The target is a PadR family transcriptional regulator.

Target sequence: MTPRPWLHGFLDLCLLAMLRERPDYGYGLAQRLAAAGVADVPGGTLYPALLRLEQQGLASPSWAPSEAGPRRKYYEITPAGRAALDAQAAEWRGFRDGVDSLIGEHVR

Starting nanobody, numbered sequentially like the target: QVQLQESGGGLVQPGGSLRLSCAASGTIDSLFAMGWYRQAPGKERELVASIYDDDYTLYAESVEGRFTISRDNVKNTLYLQMNSLKPEDTAMYYCRDIDTGSWGQGTQVTVSS

A model of the two together, with the target as the first chain:
Amino acid sequence: MTPRPWLHGFLDLCLLAMLRERPDYGYGLAQRLAAAGVADVPGGTLYPALLRLEQQGLASPSWAPSEAGPRRKYYEITPAGRAALDAQAAEWRGFRDGVDSLIGEHVR
Amino acid sequence: QVQLQESGGGLVQPGGSLRLSCAASGTIDSLFAMGWYRQAPGKERELVASIYDDDYTLYAESVEGRFTISRDNVKNTLYLQMNSLKPEDTAMYYCRDIDTGSWGQGTQVTVSS
Repeated sequence: MTPRPWLHGFLDLCLLAMLRERPDYGYGLAQRLAAAGVADVPGGTLYPALLRLEQQGLASPSWAPSEAGPRRKYYEITPAGRAALDAQAAEWRGFRDGVDSLIGEHVR
Repeated sequence: QVQLQESGGGLVQPGGSLRLSCAASGTIDSLFAMGWYRQAPGKERELVASIYDDDYTLYAESVEGRFTISRDNVKNTLYLQMNSLKPEDTAMYYCRDIDTGSWGQGTQVTVSS
């Protein structure tokens, strides 16, 4: 089956953008995506994406100490992740603009 | 915080079956990602199976086709059906809330040699 590069890049883009703002854990990221009205991403899609970012060195895991609340596996964006975010955002904007041009207010 | 209690372990012969249960209680905000892990003597804990809020499941290669993870959201209980058990499945089995990192106390599974 052919992968869905746009969907993959879209989710990764959102995850990296959210992690750039602050470190977060899986359920927290799902909640932020839903609250932003971007997507309702189930755990079976979200966790494989986070693992992929970790394996690619784009996000780094850490465990929060137990002093303030439940211990959680947090992800932090890495320098490579910030570079990937910039590249993916540029690709997304180009793709979005291209699709909008084809759909646009007028057809050539 | 969530408290986890495993049960259902025991002694079985090779080829036998067991069903493990994990009751979740306490402050349960979500069971977004849950898993079964095991630890054989002298080894690290390893993931056996995981299940997510959309019922997507993942299995370790060593147990795929033999073990089935499931859950009952009404009872807040996670299950592991273990069929075709082998001596190498002998371990302490732990339930885990993957998001919080919480562990249960474990239940021993011993497959007689």

All structures and binding effects here are computed rather than measured.

How does predicted affinity change when the starting nanobody, our first template, takes Phe32→Gln in CDR1 and Tyr52→Asn in CDR2? It falls. Two aromatic rings give way to smaller polar amides. Neither design settles into a reliable pose, so no particular contact can be blamed.

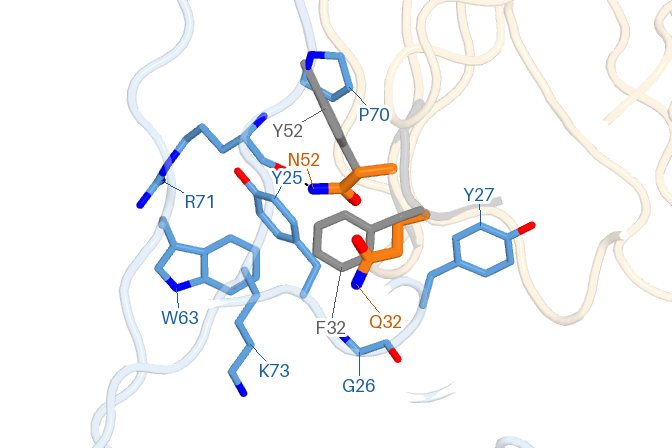
Phe32→Gln and Tyr52→Asn near target Tyr25, Tyr27 and Trp63, with the old binder laid onto the new pose (old side chains gray, new ones orange, target residues blue). In every panel, a dashed line is a polar contact in that particular model; a bond that most other predictions lack is treated as absent in the text.

Can a variant with Asp53→Thr in CDR2 and Asp99→Ser in CDR3 out-bind the template? No, it is predicted to fall short. Both swaps trade a negative charge for a hydroxyl, but the docking remains too uncertain to show why this hurts.

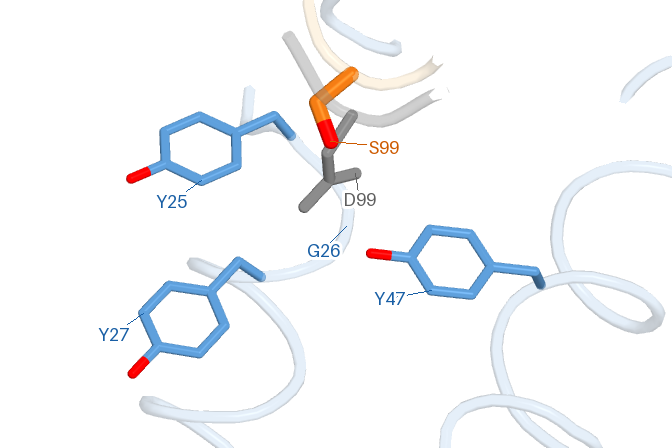
Asp99→Ser with target Tyr25, Gly26, Tyr27 and Tyr47.

Where should Phe32→Tyr with Ala33→Leu, both in CDR1, rank in predicted binding? Below the template. One swap adds a hydroxyl and its neighbor adds bulk. With no dependable pose, this step alone cannot separate their effects.

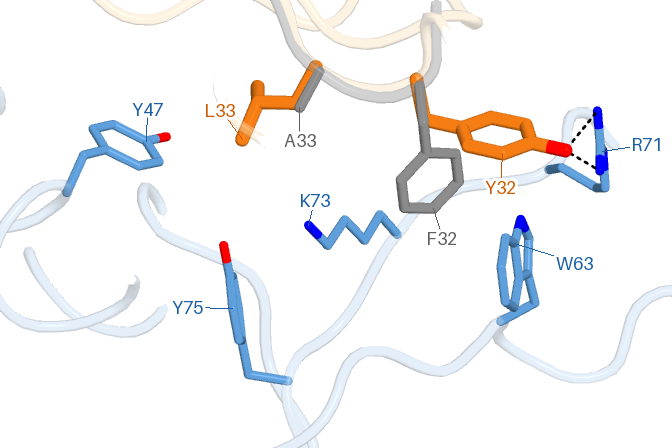
Phe32→Tyr and Ala33→Leu near target Tyr47, Trp63 and Lys73, with the old binder laid onto the new pose.

Is predicted binding stronger or weaker with Asp53→Thr in CDR2 and Ile98→Leu in CDR3? Weaker. A charge is removed and a hydrophobic side chain is reshaped. Both variants carrying Thr53 lose ground, but each has a second swap and neither offers trustworthy contacts.

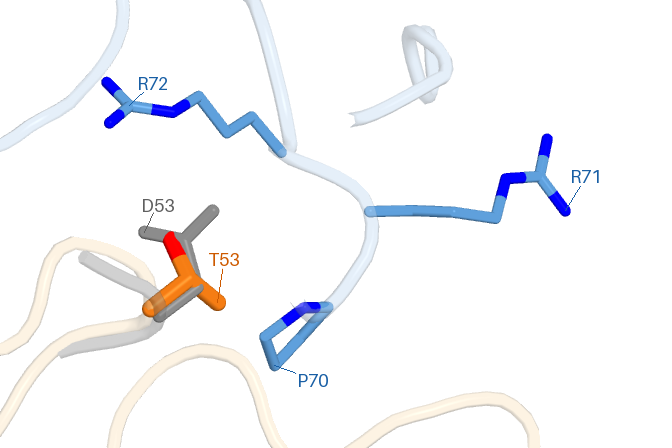
Asp53→Thr near target Pro70, Arg71 and Arg72, with the old binder laid onto the new pose.

Do the CDR2 swaps Tyr52→Ser and Tyr56→Phe tend to improve or spoil binding? In the prediction, they spoil it. Position 52 loses its ring and position 56 its hydroxyl, and the binder's placement stays unresolved.

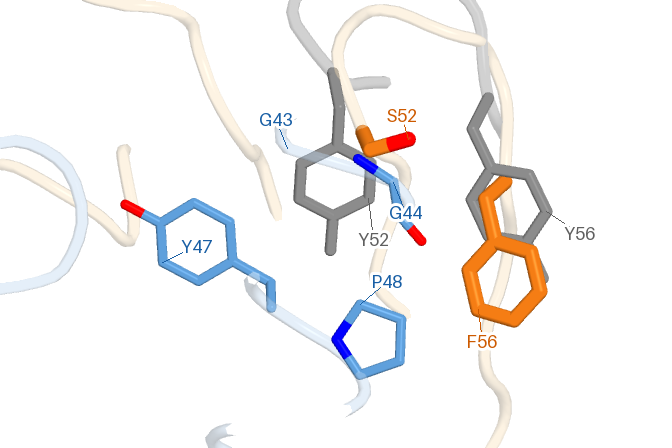
Tyr52→Ser and Tyr56→Phe with target Gly43, Gly44, Tyr47 and Pro48.

How would binding shift if the same two positions took on Tyr52→Leu and Tyr56→Leu? It would be expected to weaken. Leucine is hydrophobic but lacks tyrosine's flat face and hydroxyl. Again there is no firm pose to interpret.

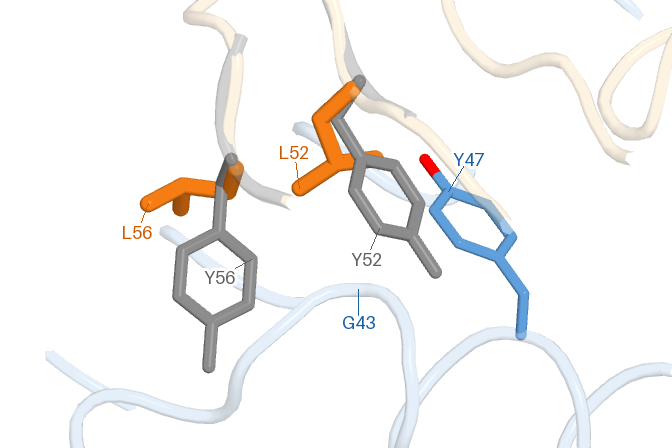
Tyr52→Leu and Tyr56→Leu near target Gly43 and Tyr47, with the old binder laid onto the new pose.

What happens to predicted affinity with Arg96→Asp and Asp99→Met in CDR3? It drops. One charge is reversed and another is replaced by a flexible nonpolar chain. The structures are too doubtful to say which matters.

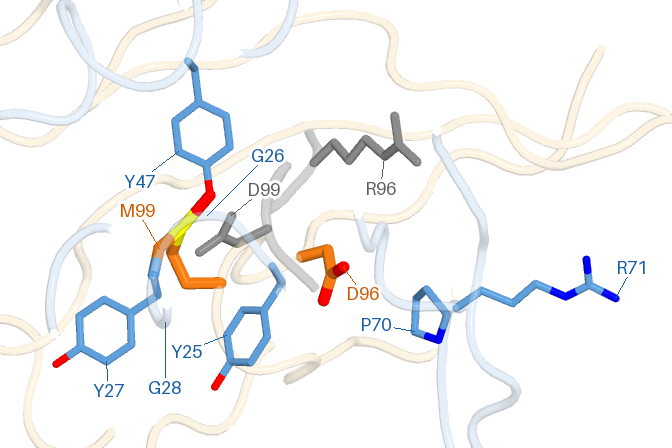
Arg96→Asp and Asp99→Met with target Tyr25, Tyr27, Tyr47 and Arg71.

Can Phe32→Tyr in CDR1, paired with Thr100→Ser in CDR3, beat the template? No, predicted binding is about tied. The changes are small, a hydroxyl gained and a methyl lost, and no convincing pose emerges. The template is kept.

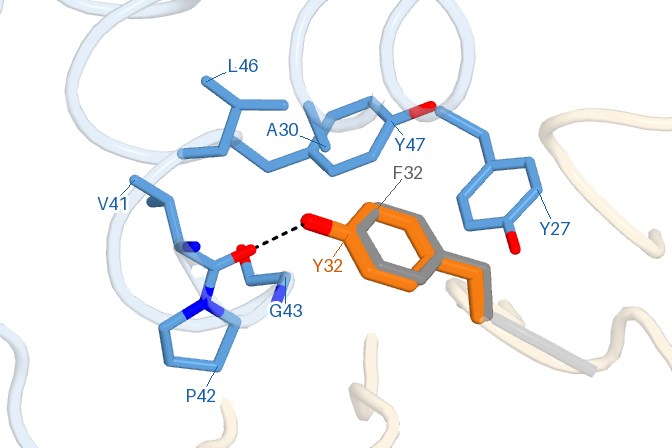
Phe32→Tyr with target Tyr27, Ala30, Val41, Gly43 and Tyr47.

How should Phe32→Ser in CDR1 with Tyr52→Met in CDR2 be ranked? Its predicted binding is below the template's. Removing both rings is unfavorable for a second time, though there are still no reliable contacts to explain it.

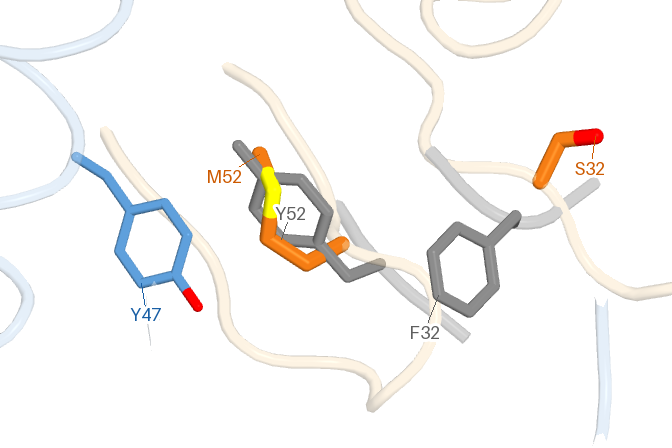
Phe32→Ser and Tyr52→Met near target Tyr47, with the old binder laid onto the new pose.

Which word fits binding with Ser30→Ile in CDR1 and Thr100→Ser in CDR3, stronger or weaker? Neither, as it is predicted to be about equal. Adding hydrophobic bulk to one loop while trimming the other leaves the pose undefined, and the template stands.

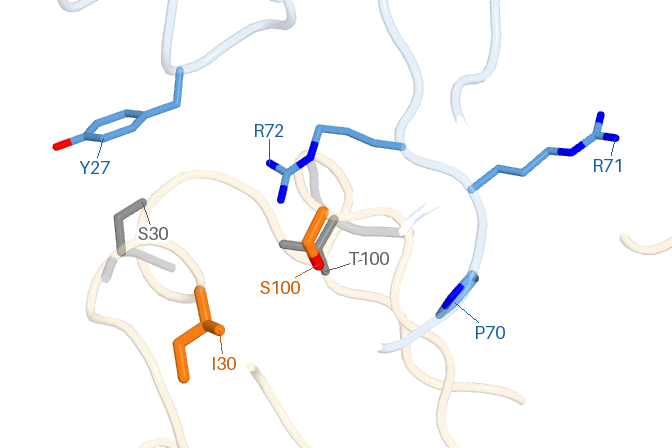
Ser30→Ile and Thr100→Ser with target Tyr27, Pro70, Arg71 and Arg72.

Does Tyr52→Leu on its own tend to help or harm binding? It is predicted to harm it. The pose is still unsettled, but this swap is isolated, so CDR2 position 52 evidently prefers tyrosine to leucine. That fits every earlier loss involving Tyr52.

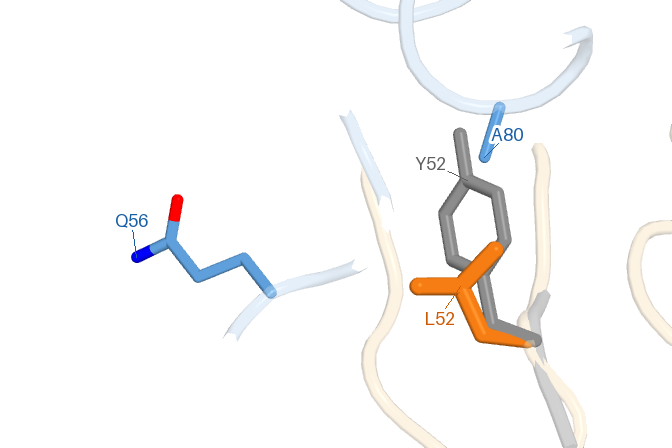
Tyr52→Leu near target Gln56 and Ala80, with the old binder laid onto the new pose.

How would binding shift with only Phe32→Tyr in CDR1? It is predicted to strengthen, and this variant becomes the template. Where the Phe32 design has no clear placement, this one docks convincingly. Binder Tyr32 rests against target Tyr27, Ala30, Pro42, Gly43, Leu46 and Tyr47, and hydrogen bonds to the backbone of target Val41 and Gly43.

The added hydroxyl plausibly anchors a ring that otherwise offers only nonpolar contact. Since Tyr32 brings no gain alongside Ala33→Leu or Thr100→Ser, those swaps appear to cancel its benefit.

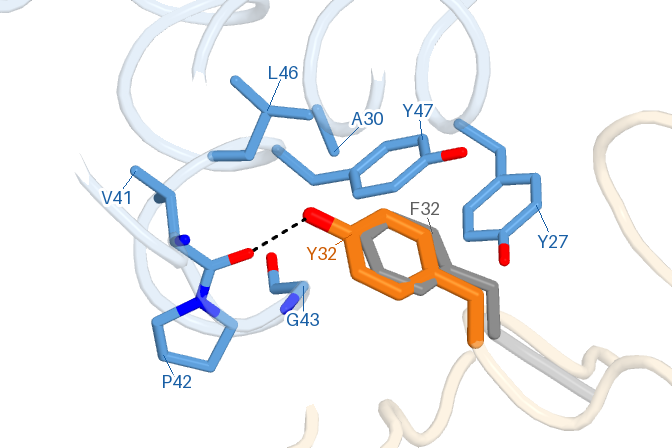
Phe32→Tyr with target Tyr27, Ala30, Val41, Pro42, Gly43, Leu46 and Tyr47.

How does predicted affinity respond to Tyr52→Asn and Tyr56→Phe in CDR2? It falls sharply, and the well-defined pose is lost. In the template, binder Tyr52 lies against target Gly43, Gly44 and Tyr47, while binder Tyr56 touches Gly44.

Glycines leave the surface of this target helix exposed, which suits a flat ring. Losing the ring at 52 is therefore the likelier cause, in line with the other swaps there, although Phe56 may contribute.

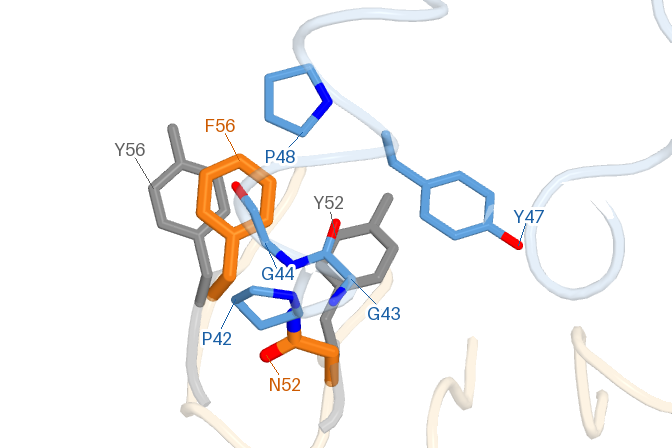
Tyr52→Asn and Tyr56→Phe with target Gly43, Gly44 and Tyr47, the variant laid onto the earlier design's pose.

Can Ser30→Gly in CDR1 with Asp53→Phe in CDR2 out-bind the template? Yes, by prediction it can, and it becomes the new template. Binder Ser30 has no consistent contact, whereas Gly30 makes a backbone hydrogen bond to target Arg72. Binder Asp53 hydrogen bonds to the target's Gly43 backbone, while Phe53 instead nestles against target Tyr27, Ala30, Gly43 and Tyr47.

The pose moves as well. Binder Thr27 reaches target Gly69 and Pro70, and binder Asp29 forms a salt bridge with Arg72. Binder Tyr32 gives up target Ala30, Pro42 and its hydrogen bond to Val41. Phe53 seems to take over part of that largely nonpolar patch, and glycine may let CDR1 adjust, but neither swap can be credited alone.

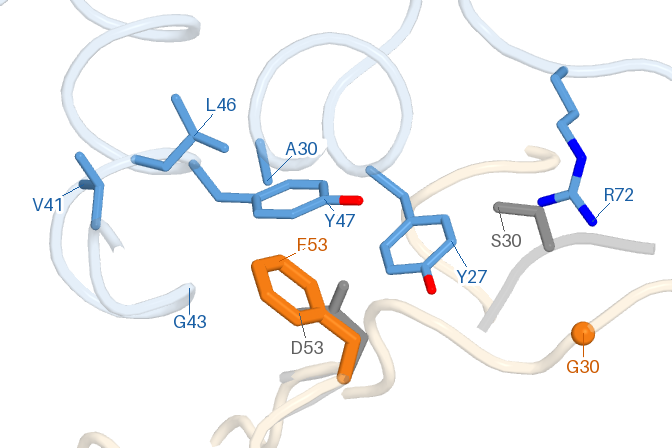
Ser30→Gly and Asp53→Phe with target Tyr27, Ala30, Gly43, Tyr47 and Arg72, the old binder laid onto the new pose.

Where does Asp54→Asn in CDR2 rank for predicted binding? Far below the template, and it no longer docks reliably. Binder Asp54 sits against target Pro42 and hydrogen bonds to the backbone of Gly43, at the start of a helix. Asparagine is nearly the same size but neutral. Exposed backbone NH groups at a helix start favor a negative partner, so the missing charge is a reasonable explanation.

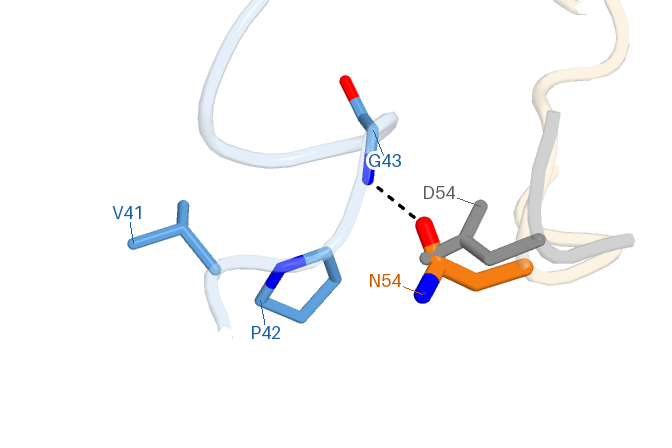
Asp54→Asn with target Val41, Pro42 and Gly43.

Is binding predicted to be stronger or weaker with Tyr56→Asp in CDR2 and Asp99→Glu in CDR3? Much stronger, and both swaps are carried forward. Binder Tyr56 simply leans on target Pro42 and Gly44. Asp56 keeps the Pro42 contact and hydrogen bonds to the Gly44 backbone, placing a second acid at that helix start.

Binder Glu99 retains Asp99's packing against target Tyr25 and Tyr47, its hydrogen bond to Tyr47 and its backbone pairing with Lys73. It loses the salt bridge to Arg72, but now packs against that residue and Gly26, and hydrogen bonds to the backbone of Gly26 and Tyr27. The extra methylene probably lets the carboxylate reach this second helix start. How the gain divides between the swaps is unknown.

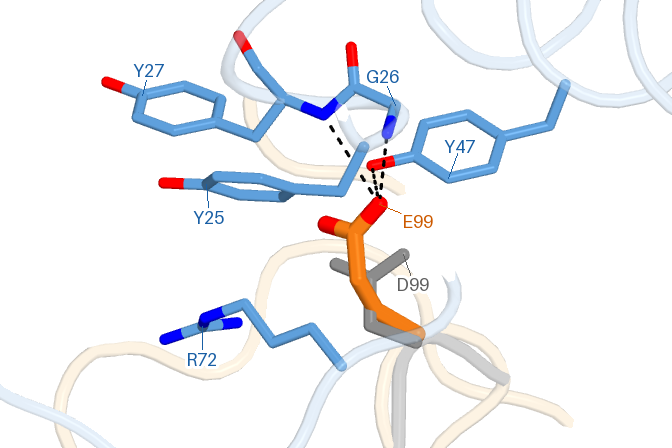
Asp99→Glu with target Tyr25, Gly26, Tyr27, Tyr47 and Arg72.

This variant is the best overall, with a well-defined modelled interface and far stronger predicted binding than the start. It carries Ser30→Gly, Phe32→Tyr, Asp53→Phe, Tyr56→Asp and Asp99→Glu.

Final sequence: QVQLQESGGGLVQPGGSLRLSCAASGTIDGLYAMGWYRQAPGKERELVASIYFDDDTLYAESVEGRFTISRDNVKNTLYLQMNSLKPEDTAMYYCRDIETGSWGQGTQVTVSS

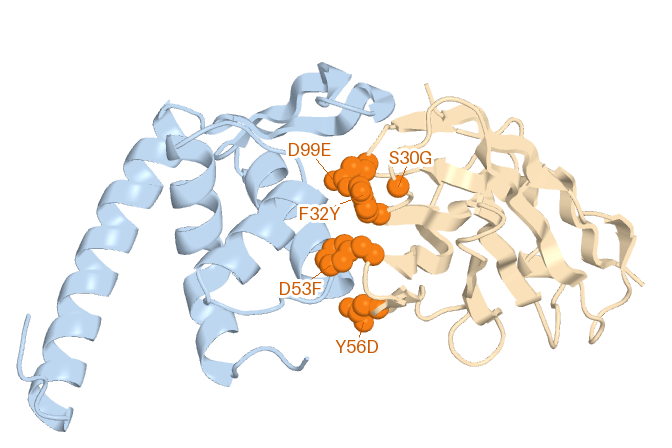
The whole final complex, with the target pale blue, the binder pale orange and side chains that differ from the start as orange spheres.

The predictions favor aromatic rings at three binder positions. Tyr32 ends up against target Tyr25, Tyr27 and Arg72, Tyr52 covers Gly43, Gly44 and Tyr47, and Phe53 fills the patch between Tyr27, Ala30, Gly43 and Tyr47.

They also favor acids that meet exposed target backbone: Asp54 at Gly43, Asp56 at Gly44, and the longer Glu99 at Gly26 and Tyr27. Support is most direct for Tyr32, Tyr52 and Asp54, each tested by a single swap. Along the target strand from Gly69 to Lys73, binder Asp29 pairs with Arg72, while Val2, Thr27 and Thr100 rest on Pro70.

The predictions argue against removing the ring at binder position 52 or the charge at 54. Less directly, they discourage enlarging Ala33, which sits against target Tyr47, or trimming Thr100 to serine.